The target is a KTSC domain-containing protein from an Acidobacteriota bacterium.

Target sequence: MRLGTVTGSSLIKKVGFLGSQASQGTLRIEFYDTTLDFQKVPYQILRGLVTAKDKSAYYFKHIYGKFDYKEI

Starting nanobody, numbered sequentially rather than by an antibody scheme: QVQLVESGGGLVQTGGSLRLSCAASGRTSSIAGVGWFRQAPGKEREFVSSIYRSSGRTFYANSVKGRFTISRDNAKNTVYLQMNSLKAEDTAVYYCAARRNLRGMRSHPEFYDYWGQGTQVTVSS

The two are predicted to dock like this:
Amino acid sequence: MRLGTVTGSSLIKKVGFLGSQASQGTLRIEFYDTTLDFQKVPYQILRGLVTAKDKSAYYFKHIYGKFDYKEI
Amino acid sequence: QVQLVESGGGLVQTGGSLRLSCAASGRTSSIAGVGWFRQAPGKEREFVSSIYRSSGRTFYANSVKGRFTISRDNAKNTVYLQMNSLKAEDTAVYYCAARRNLRGMRSHPEFYDYWGQGTQVTVSS
Repeated sequence: MRLGTVTGSSLIKKVGFLGSQASQGTLRIEFYDTTLDFQKVPYQILRGLVTAKDKSAYYFKHIYGKFDYKEI
Repeated sequence: QVQLVESGGGLVQTGGSLRLSCAASGRTSSIAGVGWFRQAPGKEREFVSSIYRSSGRTFYANSVKGRFTISRDNAKNTVYLQMNSLKAEDTAVYYCAARRNLRGMRSHPEFYDYWGQGTQVTVSS
């Protein structure tokens, strides 16, 4: 999985996605002190996270508590 | 849900020790982790230590590693912070916090759902 560095977040360092735009995939979020894989995530969630002005707010609104996850 | 009450704060000389307690009540089975944070006047609240409920894994800020020990007594729903070799820079209000899940940074207050009132720790020379 390829991880891209994000800017404008004190919480999120890098994000990555394994899957296609037509289906759900694994969203990997590298925080500064832990990395989580979120399961069965629609691609649009990744796009929204990457483009959001406030990525921390986006995370809490659209990702937090919405998907099963695994700590890496 | 969950109420957290800190105790054990006070005045101590440098090199001394204190033991903080964080007693949890209410729906304590919903707690996935407990953390300690501290805030000195004019500074931002900073992470001190945390413990995961299920695994018992512990984490420490670099500034306290080797001097502070976090532990738990699940029968009493209580988490402890043993603070040894105290320094003037450890002076702060210490807060206990609990989180319902591990979805995010363990060192950032935004991931903690419940907070205690705080207990003052003052280290004098």

All structures and effects on binding described here are computed predictions, not laboratory measurements.

The first mutant carries E110R and shows a predicted gain in affinity over the starting design. Binder position 110, in CDR3, rests against target helix residue F60 with either side chain. Arginine may lie more favorably on an aromatic ring than glutamate does, though no new contact confirms this. The mutant becomes the incumbent, the best design so far and the base for further edits.

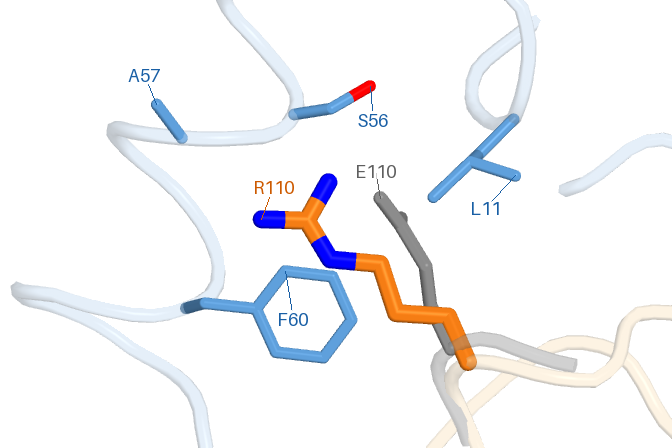
E110R beside target L11, S56, A57 and F60, with the old side chain gray, the new one orange and target residues blue. Only one of the repeated predictions is pictured each time, with dashes for its possible hydrogen bonds; a bond that most other predictions lack is treated as absent in the text.

The R103K mutant looks, in the model, like a far worse binder than the incumbent. R103 in CDR3 makes a backbone hydrogen bond to target Y59 and lies against target Y64, G65 and Y69. With lysine, the binder cannot be placed reliably. Positive charge alone appears insufficient here, but the contacts do not say why lysine fares so badly.

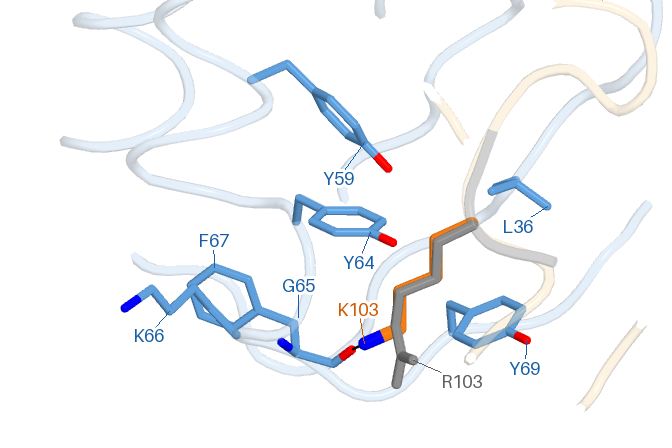
R103K among target Y59, Y64, G65 and Y69.

What G104M/M105F/S107L does to predicted binding is weaken it greatly. In this stretch of CDR3, G104 grazes target F31, T34, L36 and Y59, M105 nestles against target L11, F31, Y32 and D33, and S107 hydrogen-bonds to that same D33. The mutant yields no convincing complex. Crowding and the loss of the serine hydroxyl are plausible causes, but no single edit can be blamed.

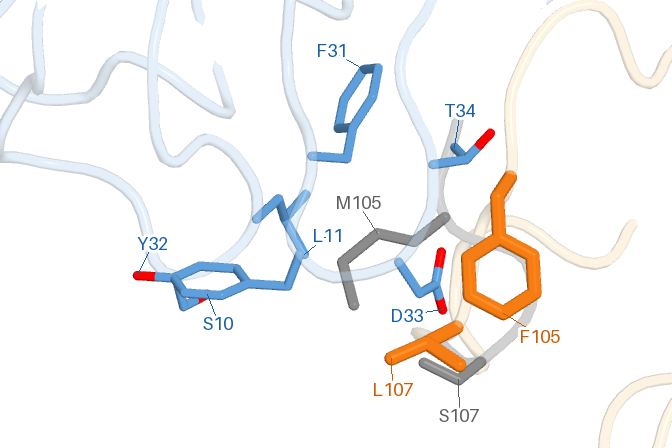
M105F and S107L laid onto the incumbent's pose, near target L11, F31, Y32 and D33.

The S55T mutant is no different from the incumbent in predicted binding, or nearly so. Neither serine nor threonine at this CDR2 position keeps in touch with the target, so the added methyl group probably has nothing to act on. The edit is not kept.

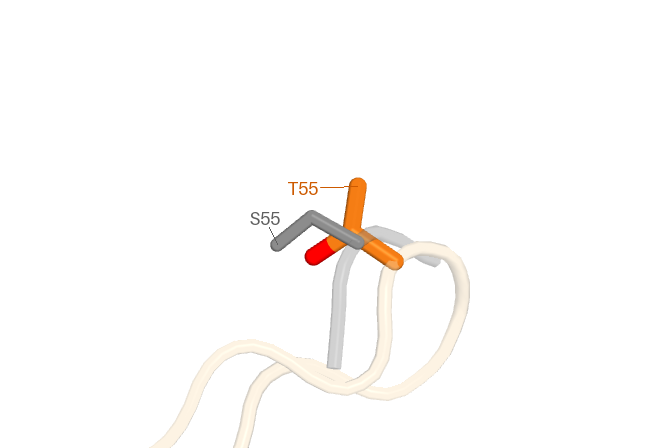
S55T, with no target residue close enough to draw.

R103K/R106H/F111L is expected to lower affinity sharply. In the incumbent's CDR3, R106 hydrogen-bonds to target D33 and T34 and forms a salt bridge with target E71, while F111 sits on the hydrophobic patch of target L11, F31, Y59 and F60. The mutant's placement is uncertain. Since R103K does similar damage alone, this says little about the other two edits.

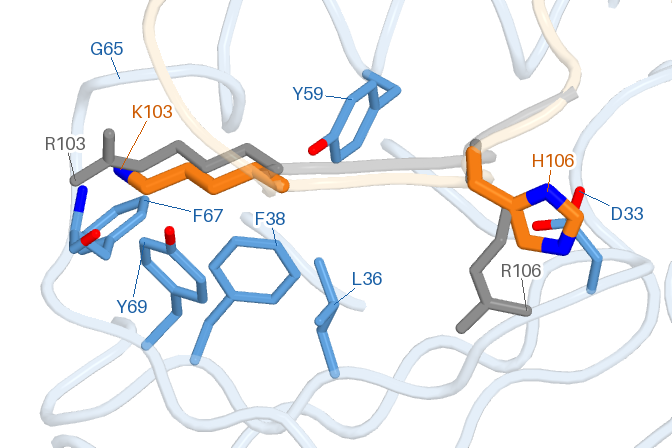
R103K and R106H laid onto the incumbent's pose, near target D33, Y59, G65 and Y69.

Against the incumbent, the L102F/R103M/D113G mutant roughly ties on predicted affinity. Within CDR3, F102 keeps the backbone hydrogen bond to target Y69, and M103 reproduces the arginine's contacts. G113 gives up a faint touch on target Y64, and binder F111 comes off target Y59. Methionine's fit suggests that position 103 relies more on packing than on positive charge. The incumbent stays.

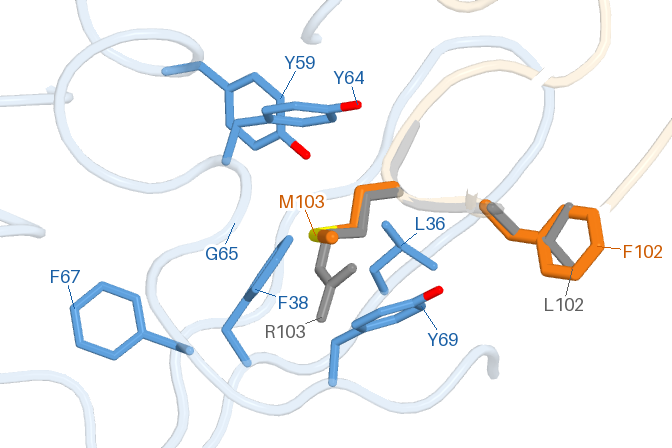
R103M and L102F near target F38, Y59, Y64 and Y69.

In comparison to the incumbent, the binder carrying Y52M/R106M/F111Y shows a large loss of predicted affinity. Y52 in CDR2 only brushes target E71, so the other edits are likelier culprits: M106 cannot form the salt bridge to E71, and Y111 brings a hydroxyl to a hydrophobic patch. No dependable complex emerges, and the effects cannot be separated.

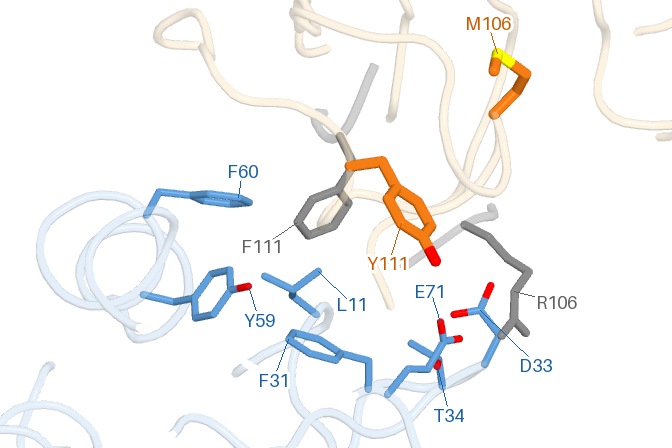
F111Y and R106M near target L11, D33, Y59, F60 and E71.

The R106P mutant looks like a much worse binder than the incumbent in the prediction. Proline cannot replace the arginine's hydrogen bond to target T34 or its salt bridge to target E71. It also removes the amide hydrogen and constrains the backbone just where the loop bonds to target D33. Any of these could explain why the model settles on no clear binding mode.

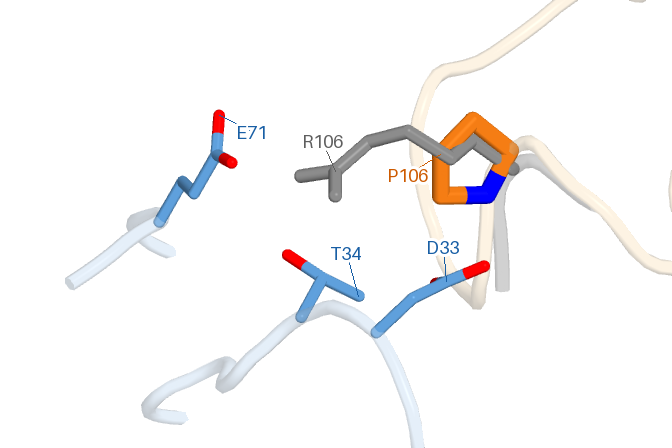
R106P laid onto the incumbent's pose, with target D33, T34 and E71.

What G104S does to modelled binding is weaken it severely. The glycine lies just within reach of target F31, T34, L36 and Y59, and even a small side chain leaves the complex poorly defined. There may be no room for one, or the loop may need a backbone shape that only glycine adopts easily.

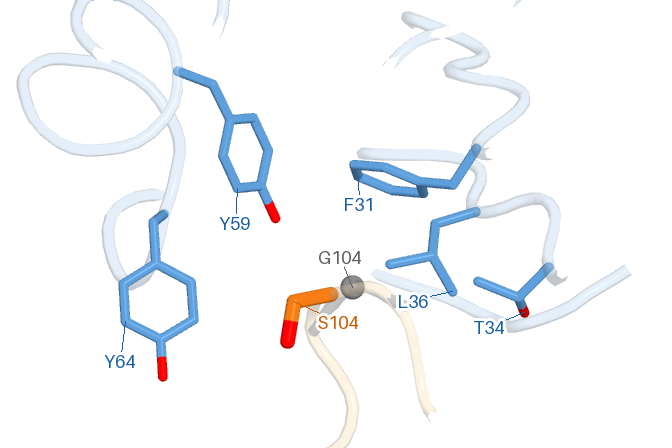
G104S facing target F31, T34, L36, Y59 and Y64.

The R57H/L102I mutant is predicted to be a much weaker binder than the incumbent. R57 in CDR2 forms a salt bridge with target E71, whereas the shorter, mostly neutral histidine makes no lasting contact. I102 leans on target strand residue Y69 but lacks the leucine's backbone hydrogen bond to it. Either change could contribute.

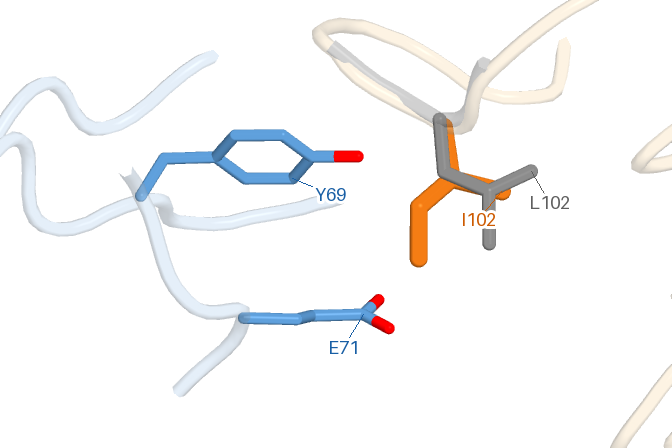
L102I beside target Y69 and E71.

L102I/D113R is expected to lower affinity considerably. I102 again trades the backbone bond to target Y69 for packing, R113 loses the aspartate's slight contact with target Y64, and binder F111 leaves target Y59. Isoleucine, which branches next to the backbone and may distort the loop, now features in two large losses, although neither isolates it.

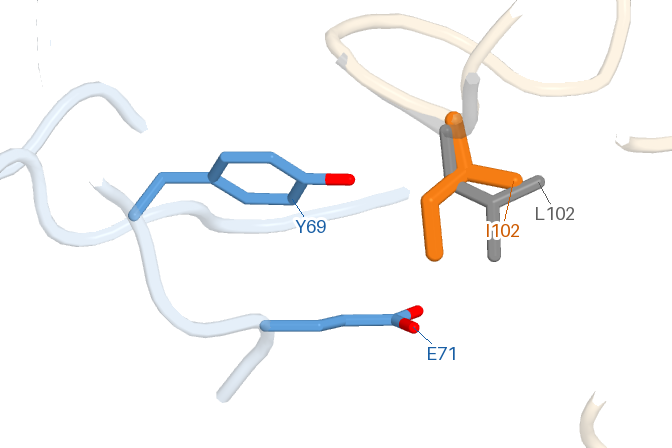
L102I in the L102I/D113R mutant, with target Y69 and E71.

Against the incumbent, the R110N mutant loses on computed affinity. Both side chains touch target F60, so the contacts alone do not explain the drop. The short asparagine may cover less of the ring than arginine does. R110 stays.

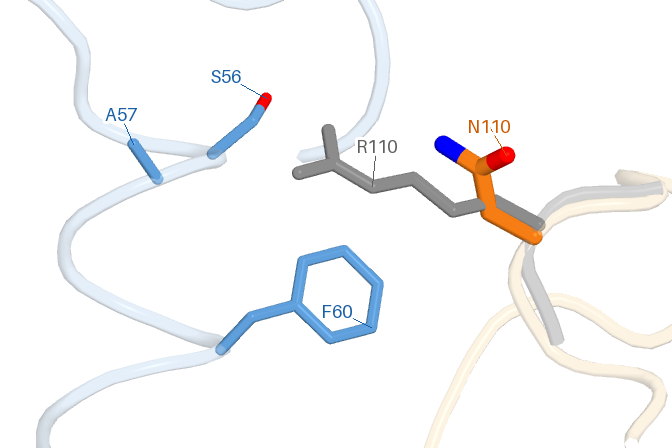
R110N beside target S56, A57 and F60.

Compared with the incumbent, the binder carrying R103M/M105I shows a predicted loss of affinity. M103 retains the arginine's contacts and adds target F38, while I105 meets the same residues as M105. Binder Y52 gains a hydrogen bond to target E71, and binder F111 loses target Y59. Because R103M was part of an earlier tie, suspicion falls on the fit of the branched I105, though the contacts show no defect there.

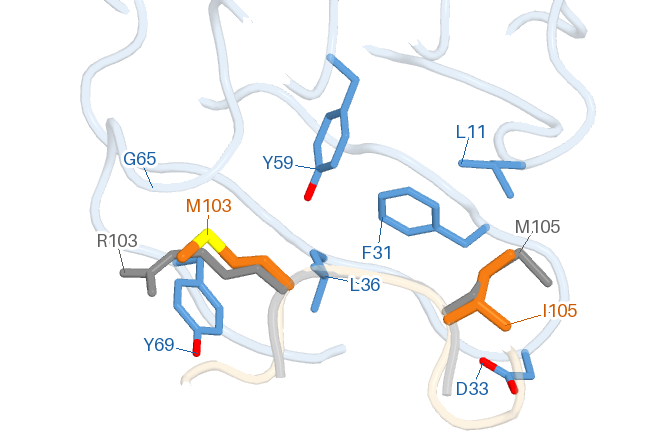
R103M and M105I near target L11, F31, D33, Y59 and Y69.

The L102Q/R110H mutant looks, as modelled, like a far worse binder than the incumbent. Q102 preserves the backbone bond to target Y69, H110 still meets target F60, and binder R103 even gains a hydrogen bond to the backbone of target F67. These contacts leave the loss unexplained.

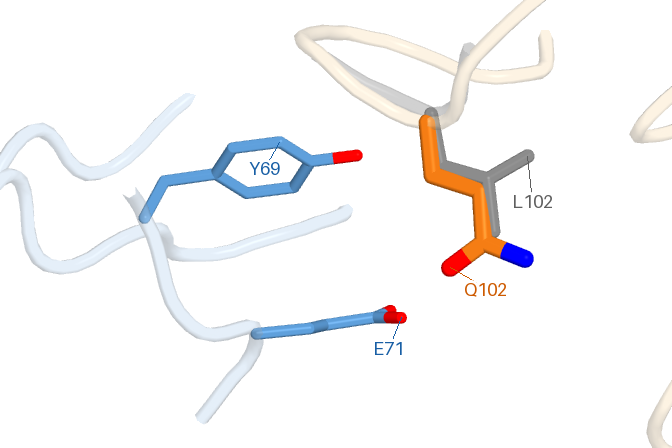
L102Q beside target Y69 and E71.

What S107N does to predicted binding is weaken it drastically. S107 holds target loop residue D33 through both its backbone and its side chain, and with asparagine no trustworthy complex is found. Asparagine can also donate hydrogen bonds, so the serine's small size and short reach are probably what matter.

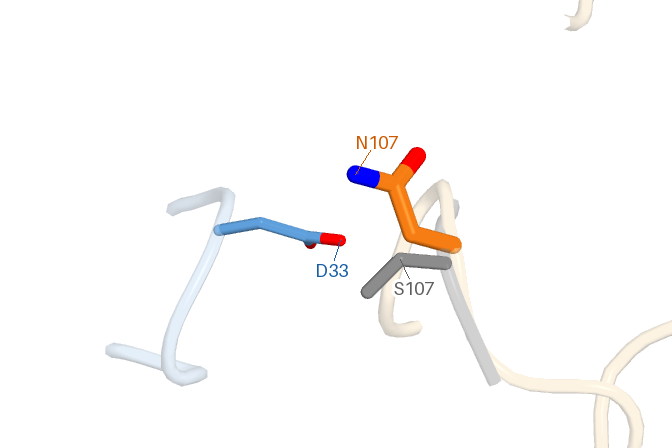
S107N next to target D33.

The Y52L/R106W/F111R mutant is computed to be a far weaker binder than the incumbent. Besides altering the light contact of binder Y52 with target E71, it replaces the salt-bridging R106 with a bulky neutral ring and puts a charge where F111 met hydrophobic target residues. Both swaps seem ill suited, but the model cannot dock the mutant with any certainty.

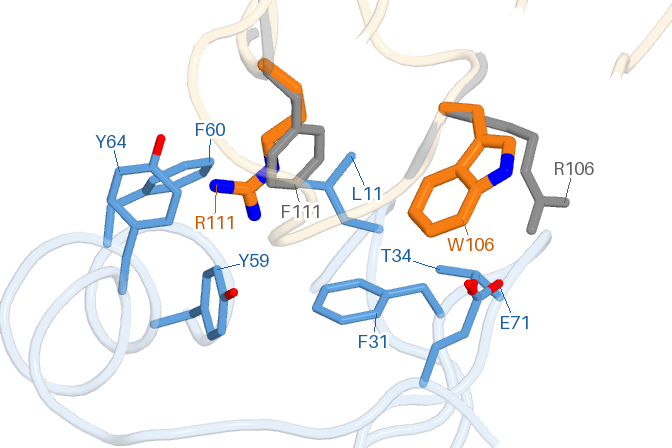
R106W and F111R laid onto the incumbent's pose, near target L11, F31, Y59, F60 and E71.

N101S/R110I is expected to raise affinity for the target. In CDR3, S101 stays against target Y64 without the asparagine's hydrogen bond, and I110 reaches target L11 as well as F60. Binder Y52 now contacts and hydrogen-bonds to target E71, binder R103 adds target F38, and binder L102 loses its backbone bond to target Y69. Broader packing may outweigh the lost bonds, though neither edit can take sole credit. This mutant becomes the incumbent.

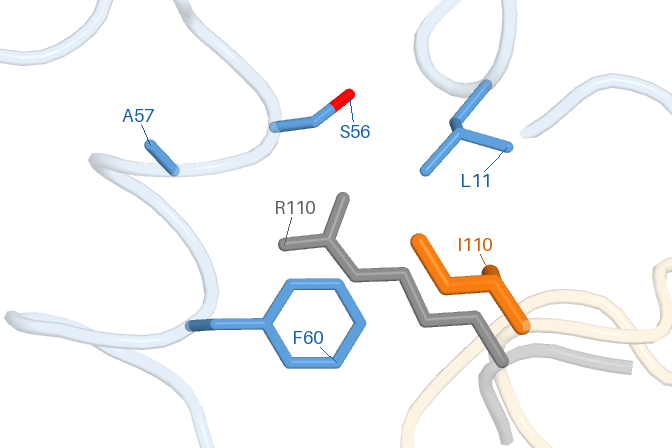
R110I beside target L11, S56, A57 and F60.

Against this new incumbent, the G33A/R103E/I110R mutant wins on predicted affinity. E103 lies among target F38, Y59, Y64 and Y69. In place of the arginine's bonds to target Y59 and F67, its side chain hydrogen-bonds to target Y59 and the backbone of G65, and its own backbone bonds to target Y69. A33 in CDR1, like the glycine, makes no persistent contact, and R110 keeps target F60 but gives up L11. Binder F111 gains target Y64, while binder Y52 lets go of target E71. Glutamate's ability to accept hydrogen bonds in this aromatic pocket is an appealing explanation, but it is not tested alone. All three edits are carried forward.

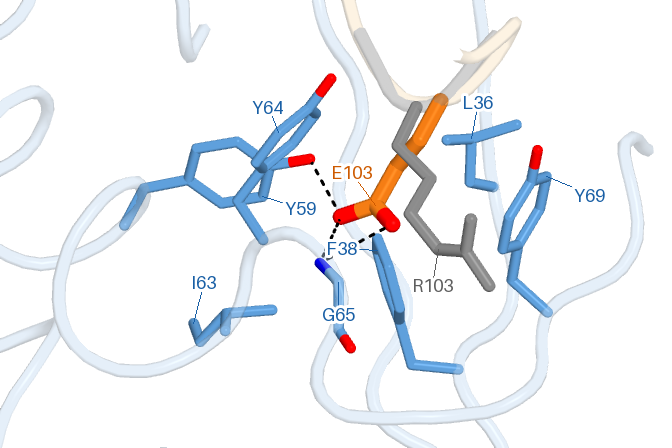
R103E among target F38, Y59, Y64, G65 and Y69.

In comparison to the incumbent, the binder carrying R106I/S107D shows a steep loss of predicted affinity. Both original residues hydrogen-bond to target D33, and R106 also pairs with target E71. Isoleucine cannot form that salt bridge, and aspartate would set a negative charge beside D33, which may be why no reliable binding arrangement appears. The edits are dropped.

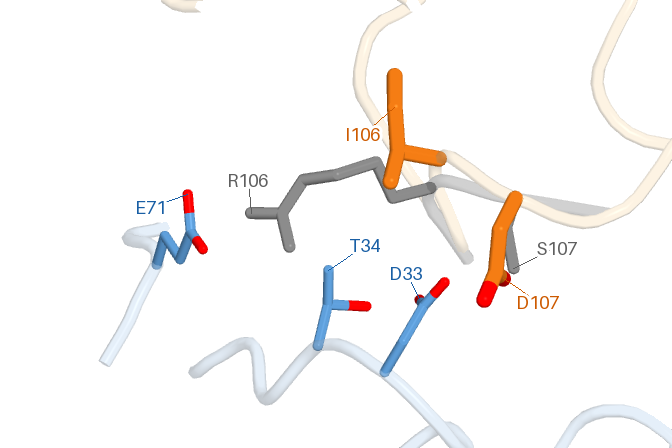
R106I and S107D laid onto the incumbent's pose, with target D33, T34 and E71.

The best design overall differs from the start by G33A/N101S/R103E/E110R. It is predicted to bind far better than the starting nanobody, and its interface is modelled with confidence.

Final sequence: QVQLVESGGGLVQTGGSLRLSCAASGRTSSIAAVGWFRQAPGKEREFVSSIYRSSGRTFYANSVKGRFTISRDNAKNTVYLQMNSLKAEDTAVYYCAARRSLEGMRSHPRFYDYWGQGTQVTVSS

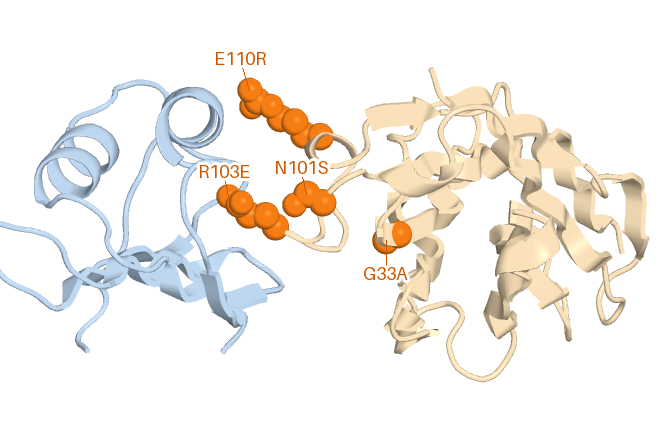
The whole final complex, with the target pale blue, the binder pale orange and the side chains that differ from the start as orange spheres.

The predictions favor a binder whose CDR3 covers the target's hydrophobic and aromatic surface while supplying partners for its acidic D33 and E71. Single edits give the clearest support for keeping glycine at binder position 104 and the small hydroxyl of serine at 107. Every mutant that replaces R106 fares much worse, though only proline is tried alone. That arginine and binder R57 both form salt bridges with target E71.

For packing, the favored binder has a flexible methionine at 105 and a phenylalanine at 111, both judged from contacts and combined edits. At 103, glutamate is in the best design, with arginine and methionine also accommodated among the target's aromatic rings. At 110, over target F60, arginine does better than glutamate or asparagine, and isoleucine is workable alongside S101.

The predictions argue against lysine at binder position 103, a side chain at 104, proline at 106 and larger residues at 107. Less directly, they disfavor isoleucine at 102 or 105, replacing F111, and removing either positive charge that faces target E71.